Minibinder variants against a vesicle-fusing ATPase

This site on a vesicle-fusing ATPase from an unclassified Rotaria posed a mixed chemical problem. Its strands had backbone groups in need of hydrogen-bond partners, while its helices placed nonpolar side chains beside charged ones. The structures and binding effects described here, however plausible, were computed rather than measured.

Target sequence, possibly a single domain: MIYLDNILLIGTTNFLEVIDPALLRPGRIEKVIKIELPNAVARSAIFDIYTKALIRNGALNQDVDINHIINRTEGMTGAHVERIVRLVVHAAMRRDILERDKLDITEEQGEALEVCNRDFIEALSKISI

Starting binder, with one strand and two helices: SNPAVYIIILGEPESKQEEKRIYRKIVKIIFKMLDELGEDEDPDLREAYLSLLDFLFYQIFFN

In silico complex, binder last:
């Protein structure tokens, strides 16, 4: 259980059932998010959204060779593609959120996630045969 | 047990922008937890953290 800046992060379990009801009352807990594993249909829909968003919204650094990636993923199964997309997105999130050295004053302009060609190369190497 | 991760936010976010800032802080915590968790240690917990990152990615960048 981790407390940080009015955020309470709780690991896996039936913990919600054992939490003091006073903590669950309005005004003390404003939002409880439960992430249940595993709905394959929901995962597939989410990963379709990720793929379209990466390409359509220009979240790609200009060093990304789209044609190379399309060629490298040709013939891959949907499960392989989902795994590649997850690896790429998580690498970009780690870079954007964890590895910033200081507050970006153009954060609103620069809040667009940026995926680099290296993210794809690394993800493809982890999935290679 | 069923792999589930709970996020409890104390206090009321005043805007969507503040809610996204909270989600970004949670992302930092999750990556720290993943870095401390051995790759073969507790695969269900690891997958729960990864699934939470998937949810947070959507909330931060596409909601």
């Amino acid at each position: 259980m981790i407390y940080l800046d009015n955020i309470l992060l709780i690991g896996t379990t039936n913990f919600l059932e054992v939490i003091d009801p006073a903590l669950l009352r309005p005004g003390r807990i404003e939002k409880v998010i439960k992430i249940e594993l595993p709905n394959a249909v929901a995962r597939s829909a989410i990963f379709d959204i990720y793929t379209k968003a990466l390409i359509r919204n220009g979240a790609l650094n200009q060093d990304v060779d789209i044609n190379h990636i399309i060629n490298r993923t040709e013939g891959m199964t949907g499960a392989h593609v989902e795994r590649i997309v997850r690896l790429v997105v998580h690498a970009a999130m780690r870079r954007d959120i964890l590895e910033r050295d200081k507050l970006d004053i153009t954060e609103e302009q620069g809040e667009a996630l940026e995926v680099c060609n290296r993210d794809f190369i690394e993800a493809l190497s982890k999935i290679s045969i | 047990s069923n792999p589930a991760v709970y996020i409890i936010i104390l206090g009321e976010p005043e805007s969507k922008q503040e809610e996204k800032r909270i989600y970004r802080k949670i992302v930092k915590i999750i990556f720290k937890m993943l870095d401390e968790l051995g790759e073969d240690e507790d695969p269900d917990l690891r997958e729960a953290y990864l699934s939470l990152l998937d949810f947070l990615f959507y909330q931060i960048f596409f909601n």

Each design was made from the current lead, initially the starting binder. All mutated positions belong to the binder.

(1) The first design combined I to A at position 26, in the first helix, with F to Y at position 61, in the second. I26 had contacted target I7, and F61 target M93 and L113. In predicted binding, the advantage went to the variant, which became the current lead. A26 only grazed target I10, while Y61 kept the ring's contacts, reached target E111 and hydrogen-bonded to target D96. A hydroxyl plausibly suited this polar rim, although neither mutation was tested alone.

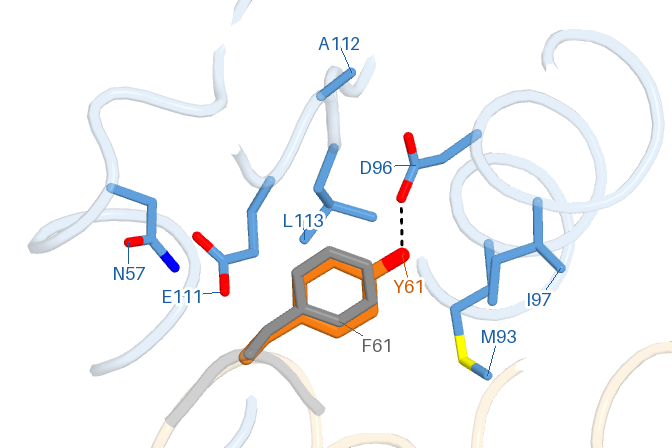
F to Y at position 61, with the old side chain gray, the new one orange, and target residues including M93, D96 and L113 blue. In every panel, a dashed line is a polar contact in that particular model; a bond that most other predictions lack is treated as absent in the text.

(2) I to A at position 8 shortened a strand residue that had packed against target L9, I29 and V32. The modelled effect on binding was favorable, and the mutation was kept. A8 retained only the contact with target I29. Since less packing accompanied a better result, isoleucine may have crowded the paired strands.

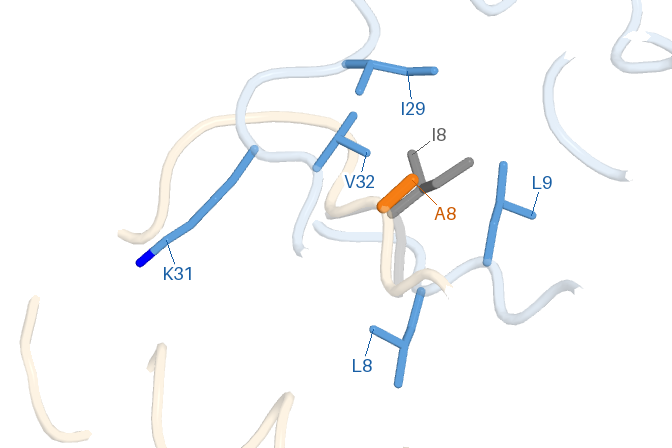
I to A at position 8, near target L9, I29 and V32.

(3) P to V at position 3 was paired with L to P at position 10. Loop residue P3 had touched target L37; strand residue L10 had contacted target R28 and I29 and made a backbone hydrogen bond to target N6. The variant was predicted to perform worse than the current lead. V3 met target T12, and P10 merely rested against target N6. Proline lacks an amide hydrogen and may have disturbed strand pairing, though V3 could also have contributed.

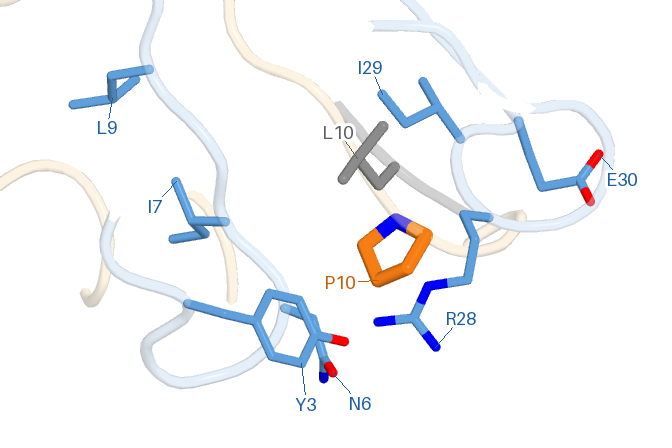
L to P at position 10, near target N6, R28 and I29.

(4) A to S at position 4 came with I to V at position 9. A4, in a loop, had contacted target K34 and E36, and I9, in the strand, target K31. Predicted affinity diminished versus the current lead. Both positions kept their backbone pairing but lost their packing, and binder Y6 lost target K34. The thinner side-chain contact probably mattered, at either position or both.

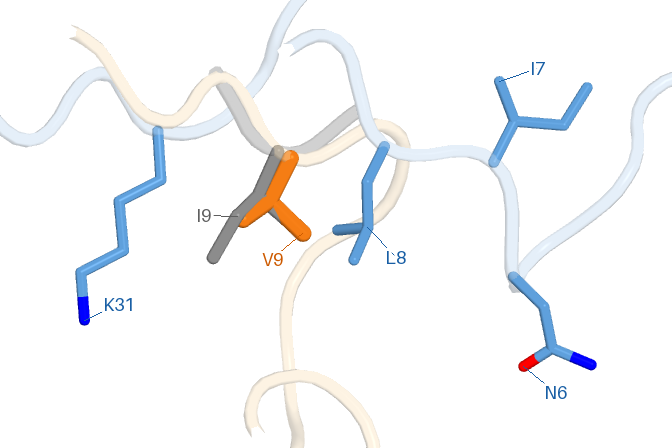
I to V at position 9, near target L8 and K31.

(5) K to G at position 20 and D to P at position 35 replaced first-helix residues that had formed salt bridges with target E111 and R94, respectively. Computationally, this design bound far less favorably than the current lead. Both bridges vanished, and binder D54 lost target I46 and Y50. Glycine and proline both tend to destabilize helices, so the penalty could have reflected a disturbed fold as well as lost charge pairs.

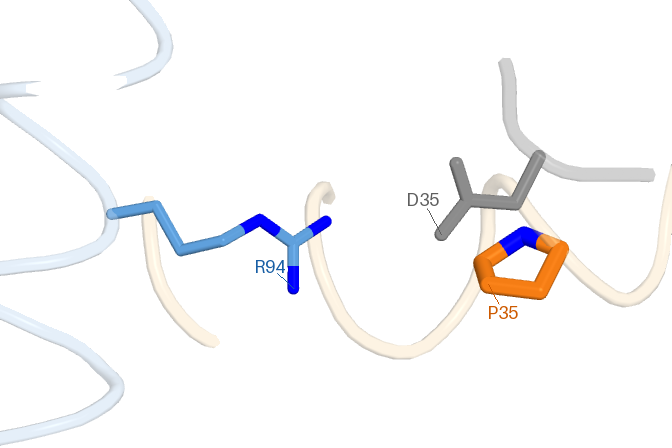
D to P at position 35, near target R94.

(6) L to A at position 52 trimmed a second-helix residue lying against target I35. The binding prediction favored the variant, which became the current lead. A52 still touched target I35, while binder Y6, A8 and L10 gained contacts with target G11, F15 and L9, respectively. A few other contacts lapsed, but the smaller side chain may have let the strand settle more closely.

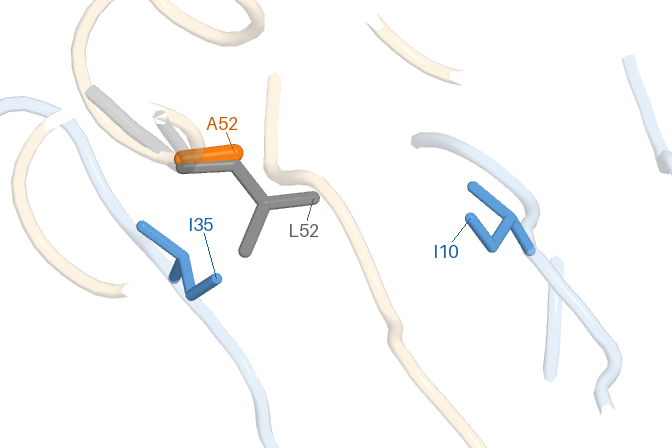
L to A at position 52, near target I10 and I35.

(7) D to E at position 44 lengthened a second-helix residue that had only brushed target L37. The computed effect on binding was neutral, so the current lead stood. E44 remained just as peripheral, which probably made the extra methylene unimportant.

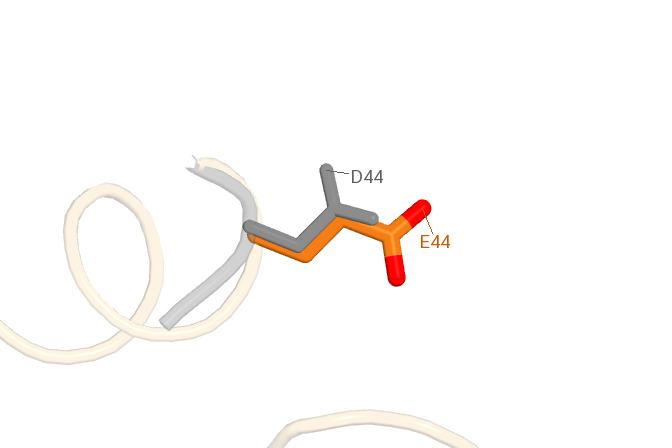
D to E at position 44, with no target residue close enough to draw.

(8) K to E at position 25 reversed a first-helix charge in marginal contact with target D5, N6 and L8. The variant was predicted to perform on par with the current lead and was not kept. E25 grazed only target L8, suggesting that neither charge was closely engaged.

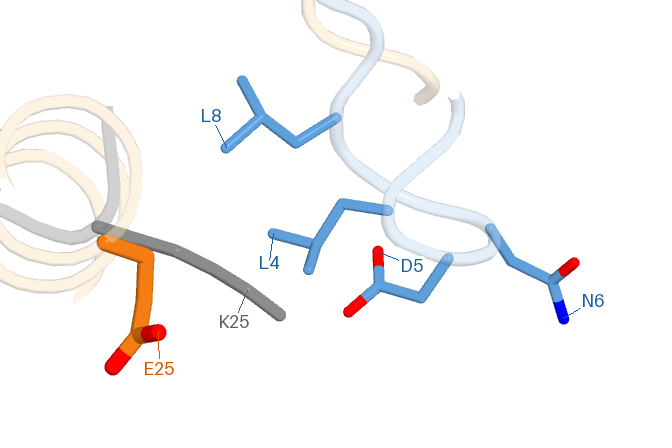
K to E at position 25, near target D5, N6 and L8.

(9) F to Y at position 31 and S to Y at position 51 altered one residue in each helix. F31 had packed against target M93, R94 and L98, and S51 had hydrogen-bonded to target R86. Expected affinity fell below that of the current lead. Y31 lost target M93 but bonded to the backbone of target H90; Y51 exchanged the serine's bond for packing across target I35 to P38 and I46. Crowding or the lost interactions may have outweighed these additions, although the mutations were not separated.

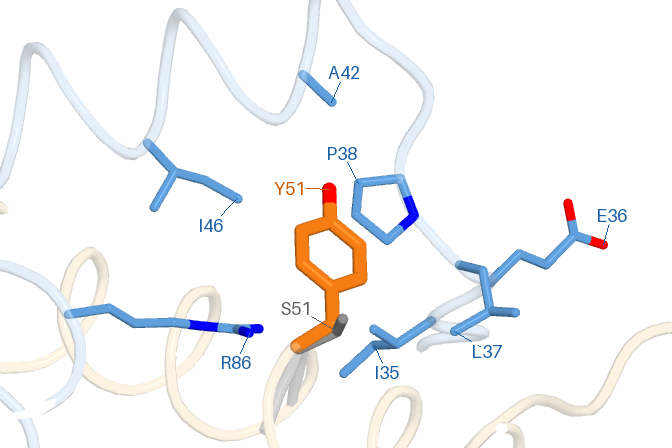
S to Y at position 51, near target I35, L37, I46 and R86.

(10) Y to H at position 6 changed a strand residue that had covered target G11, T12, T13, F15 and K34. In the model, this design bound comparably to the current lead, which was retained. H6 kept the backbone bond to target G11 and packed against target T13, F15 and K34, so a smaller ring apparently sufficed.

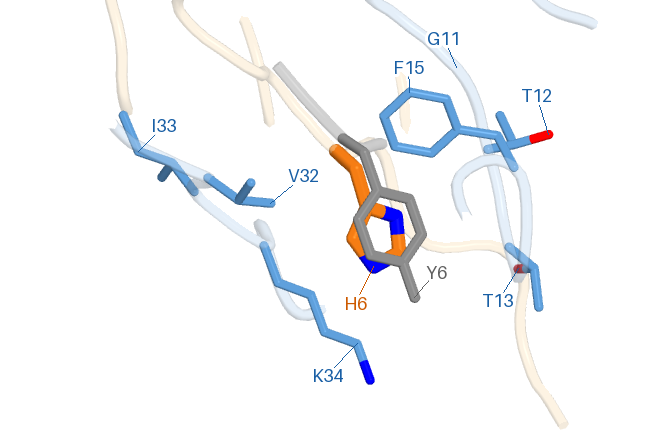
Y to H at position 6, near target T13, F15 and K34.

(11) F to W at position 55 enlarged a second-helix ring resting on target I33 and I35. Predicted binding was a tie, leaving the current lead in place. W55 touched the same two isoleucines, suggesting that phenylalanine already covered this nonpolar patch adequately.

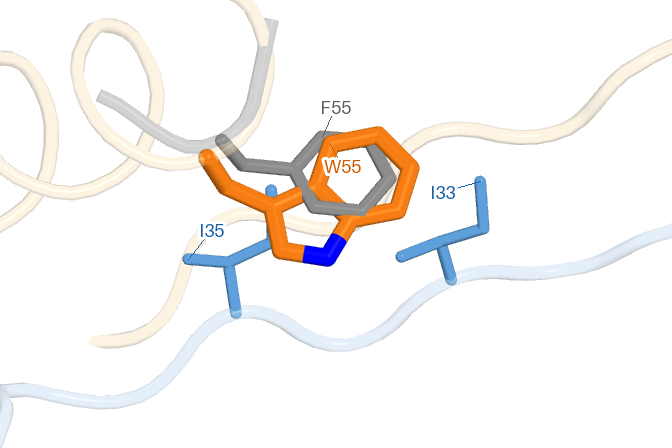
F to W at position 55, near target I33 and I35.

(12) L to T at position 10 replaced a strand leucine that now contacted target I7, L9, R28 and I29. The predicted effect on binding was neutral, and leucine stayed. T10 lost target L9 but added hydrogen bonds to the backbone of target N6 and I7. Unlike proline, threonine suits strands, and its bonds may have offset the lost packing.

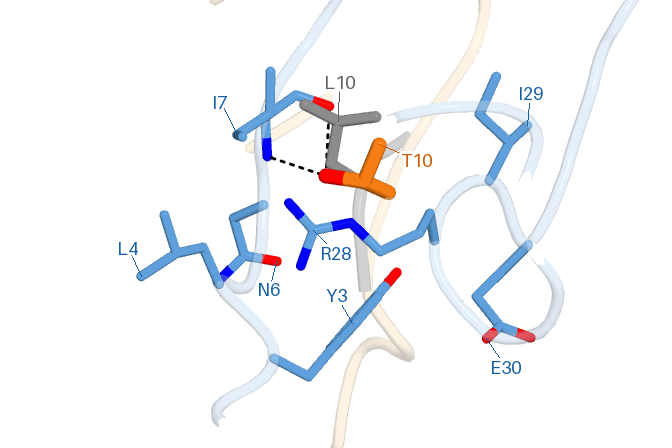
L to T at position 10, near target N6, I7, R28 and I29.

(13) S to L at position 1 accompanied F to Y at position 57. Terminal S1 had scarcely reached target L37, whereas F57, in the second helix, had sat among target I49, Y50, A53, V89, M93 and L113. The variant performed worse than the current lead in the prediction. L1 made no stable contact, and Y57 lost target A53. A hydroxyl in this largely nonpolar pocket was a plausible cost, though not tested alone.

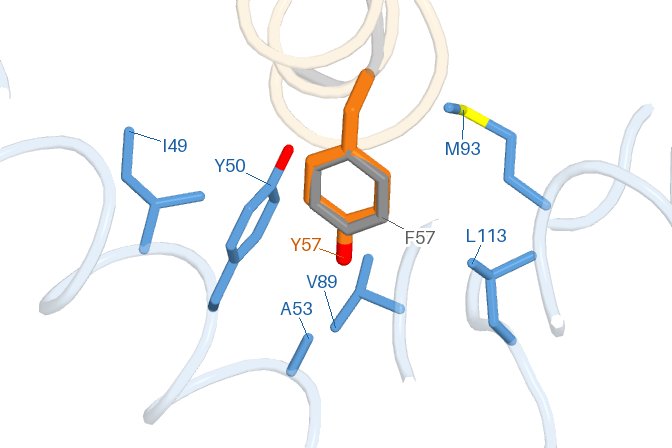
F to Y at position 57, among target I49, Y50, A53, V89, M93 and L113.

(14) I to V at position 29 and M to E at position 33 modified the first helix. I29 had touched target Y3 and I10, and M33 target M1 and I10. Computed affinity was retained, and the current lead did not change. V29 kept both partners, while E33 kept only target M1. This patch may have been exposed enough to accommodate a charge.

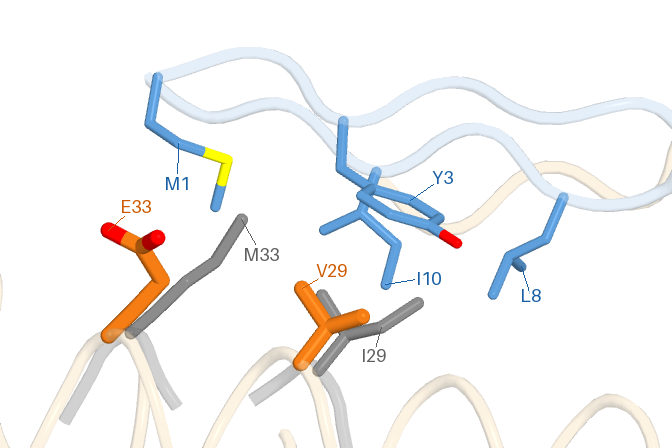
I to V at position 29 and M to E at position 33, near target M1, Y3 and I10.

(15) E to A at position 18 and Q to E at position 59 changed helical residues without lasting target contacts. The design was computed to bind comparably to the current lead and was set aside. Neither replacement engaged the target, which probably explained the result.

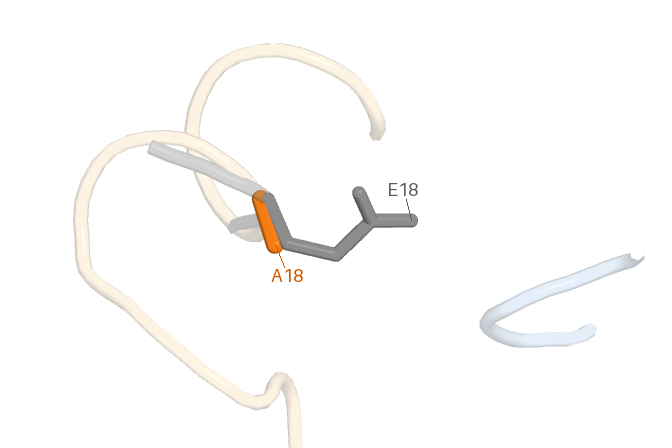
E to A at position 18, with no target residue near enough to show.

(16) R to K at position 24 altered a first-helix residue that had formed a salt bridge with target D96 and contacted target I97. Modelled binding tied with that of the current lead, so arginine remained. K24 kept target I97 and paired instead with target E111, one salt bridge apparently replacing another.

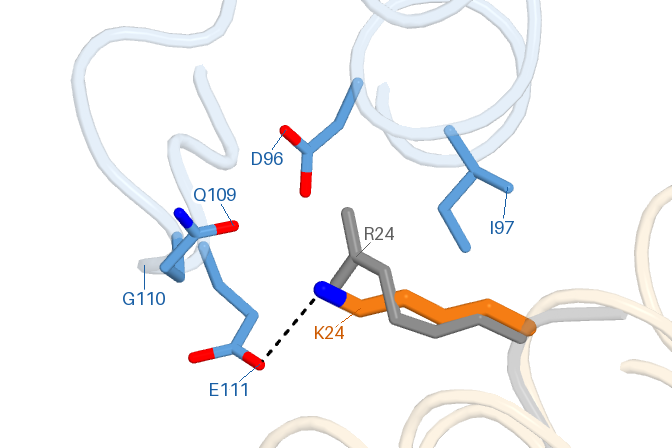
R to K at position 24, near target D96, I97 and E111.

(17) E to Y at position 19 replaced the first-helix salt-bridge partner of target K31. The variant was expected to perform on par with the current lead and was not adopted. Y19 only skimmed target E30 and K31. The bridge may have contributed little, as is common for charge pairs exposed to water.

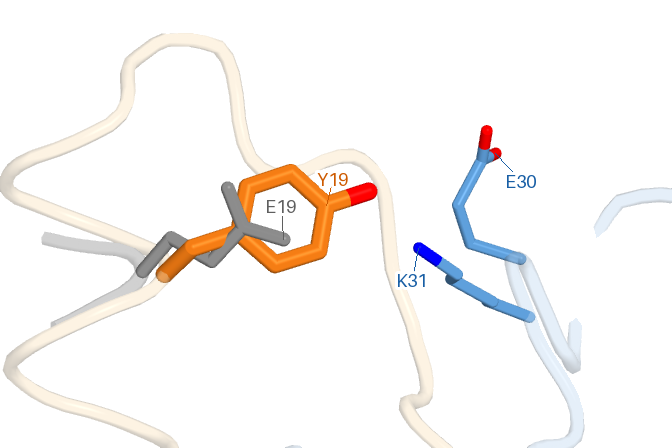
E to Y at position 19, near target E30 and K31.

The best design overall was design 6, with alanine at positions 8, 26 and 52 and tyrosine at 61. Its predicted binding was far better than that of the starting binder, and its interface was modelled with confidence.

Final sequence: SNPAVYIAILGEPESKQEEKRIYRKAVKIIFKMLDELGEDEDPDLREAYLSALDFLFYQIYFN

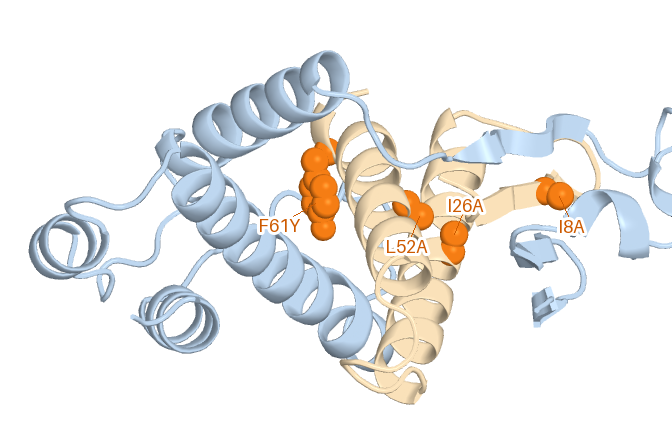
The final complex, with the target pale blue, the binder pale orange, and side chains that differ from the start as orange spheres.

Overall, the predictions favored a binder whose positions 4 to 11 paired with the target backbone, with helices covering the adjoining nonpolar surface. Alanine was preferred to a bulkier aliphatic residue at 8 and 52. Aromatic rings at binder positions 31, 55, 57 and 61 carried much of the packing, with phenylalanine in the pocket at 57 and tyrosine at 61 reaching target D96. Binder D35 paired with target R94, while binder E47, S51 and D54 supplied polar partners for target R86. The substitutions tried at 6, 19, 24, 25, 44 and 55 were tolerated, as was threonine at 10. On the evidence of paired mutations only, the predictions argued against proline or glycine within the strand and first helix, tyrosine at 31, 51 or 57, and reduced packing at 4 and 9.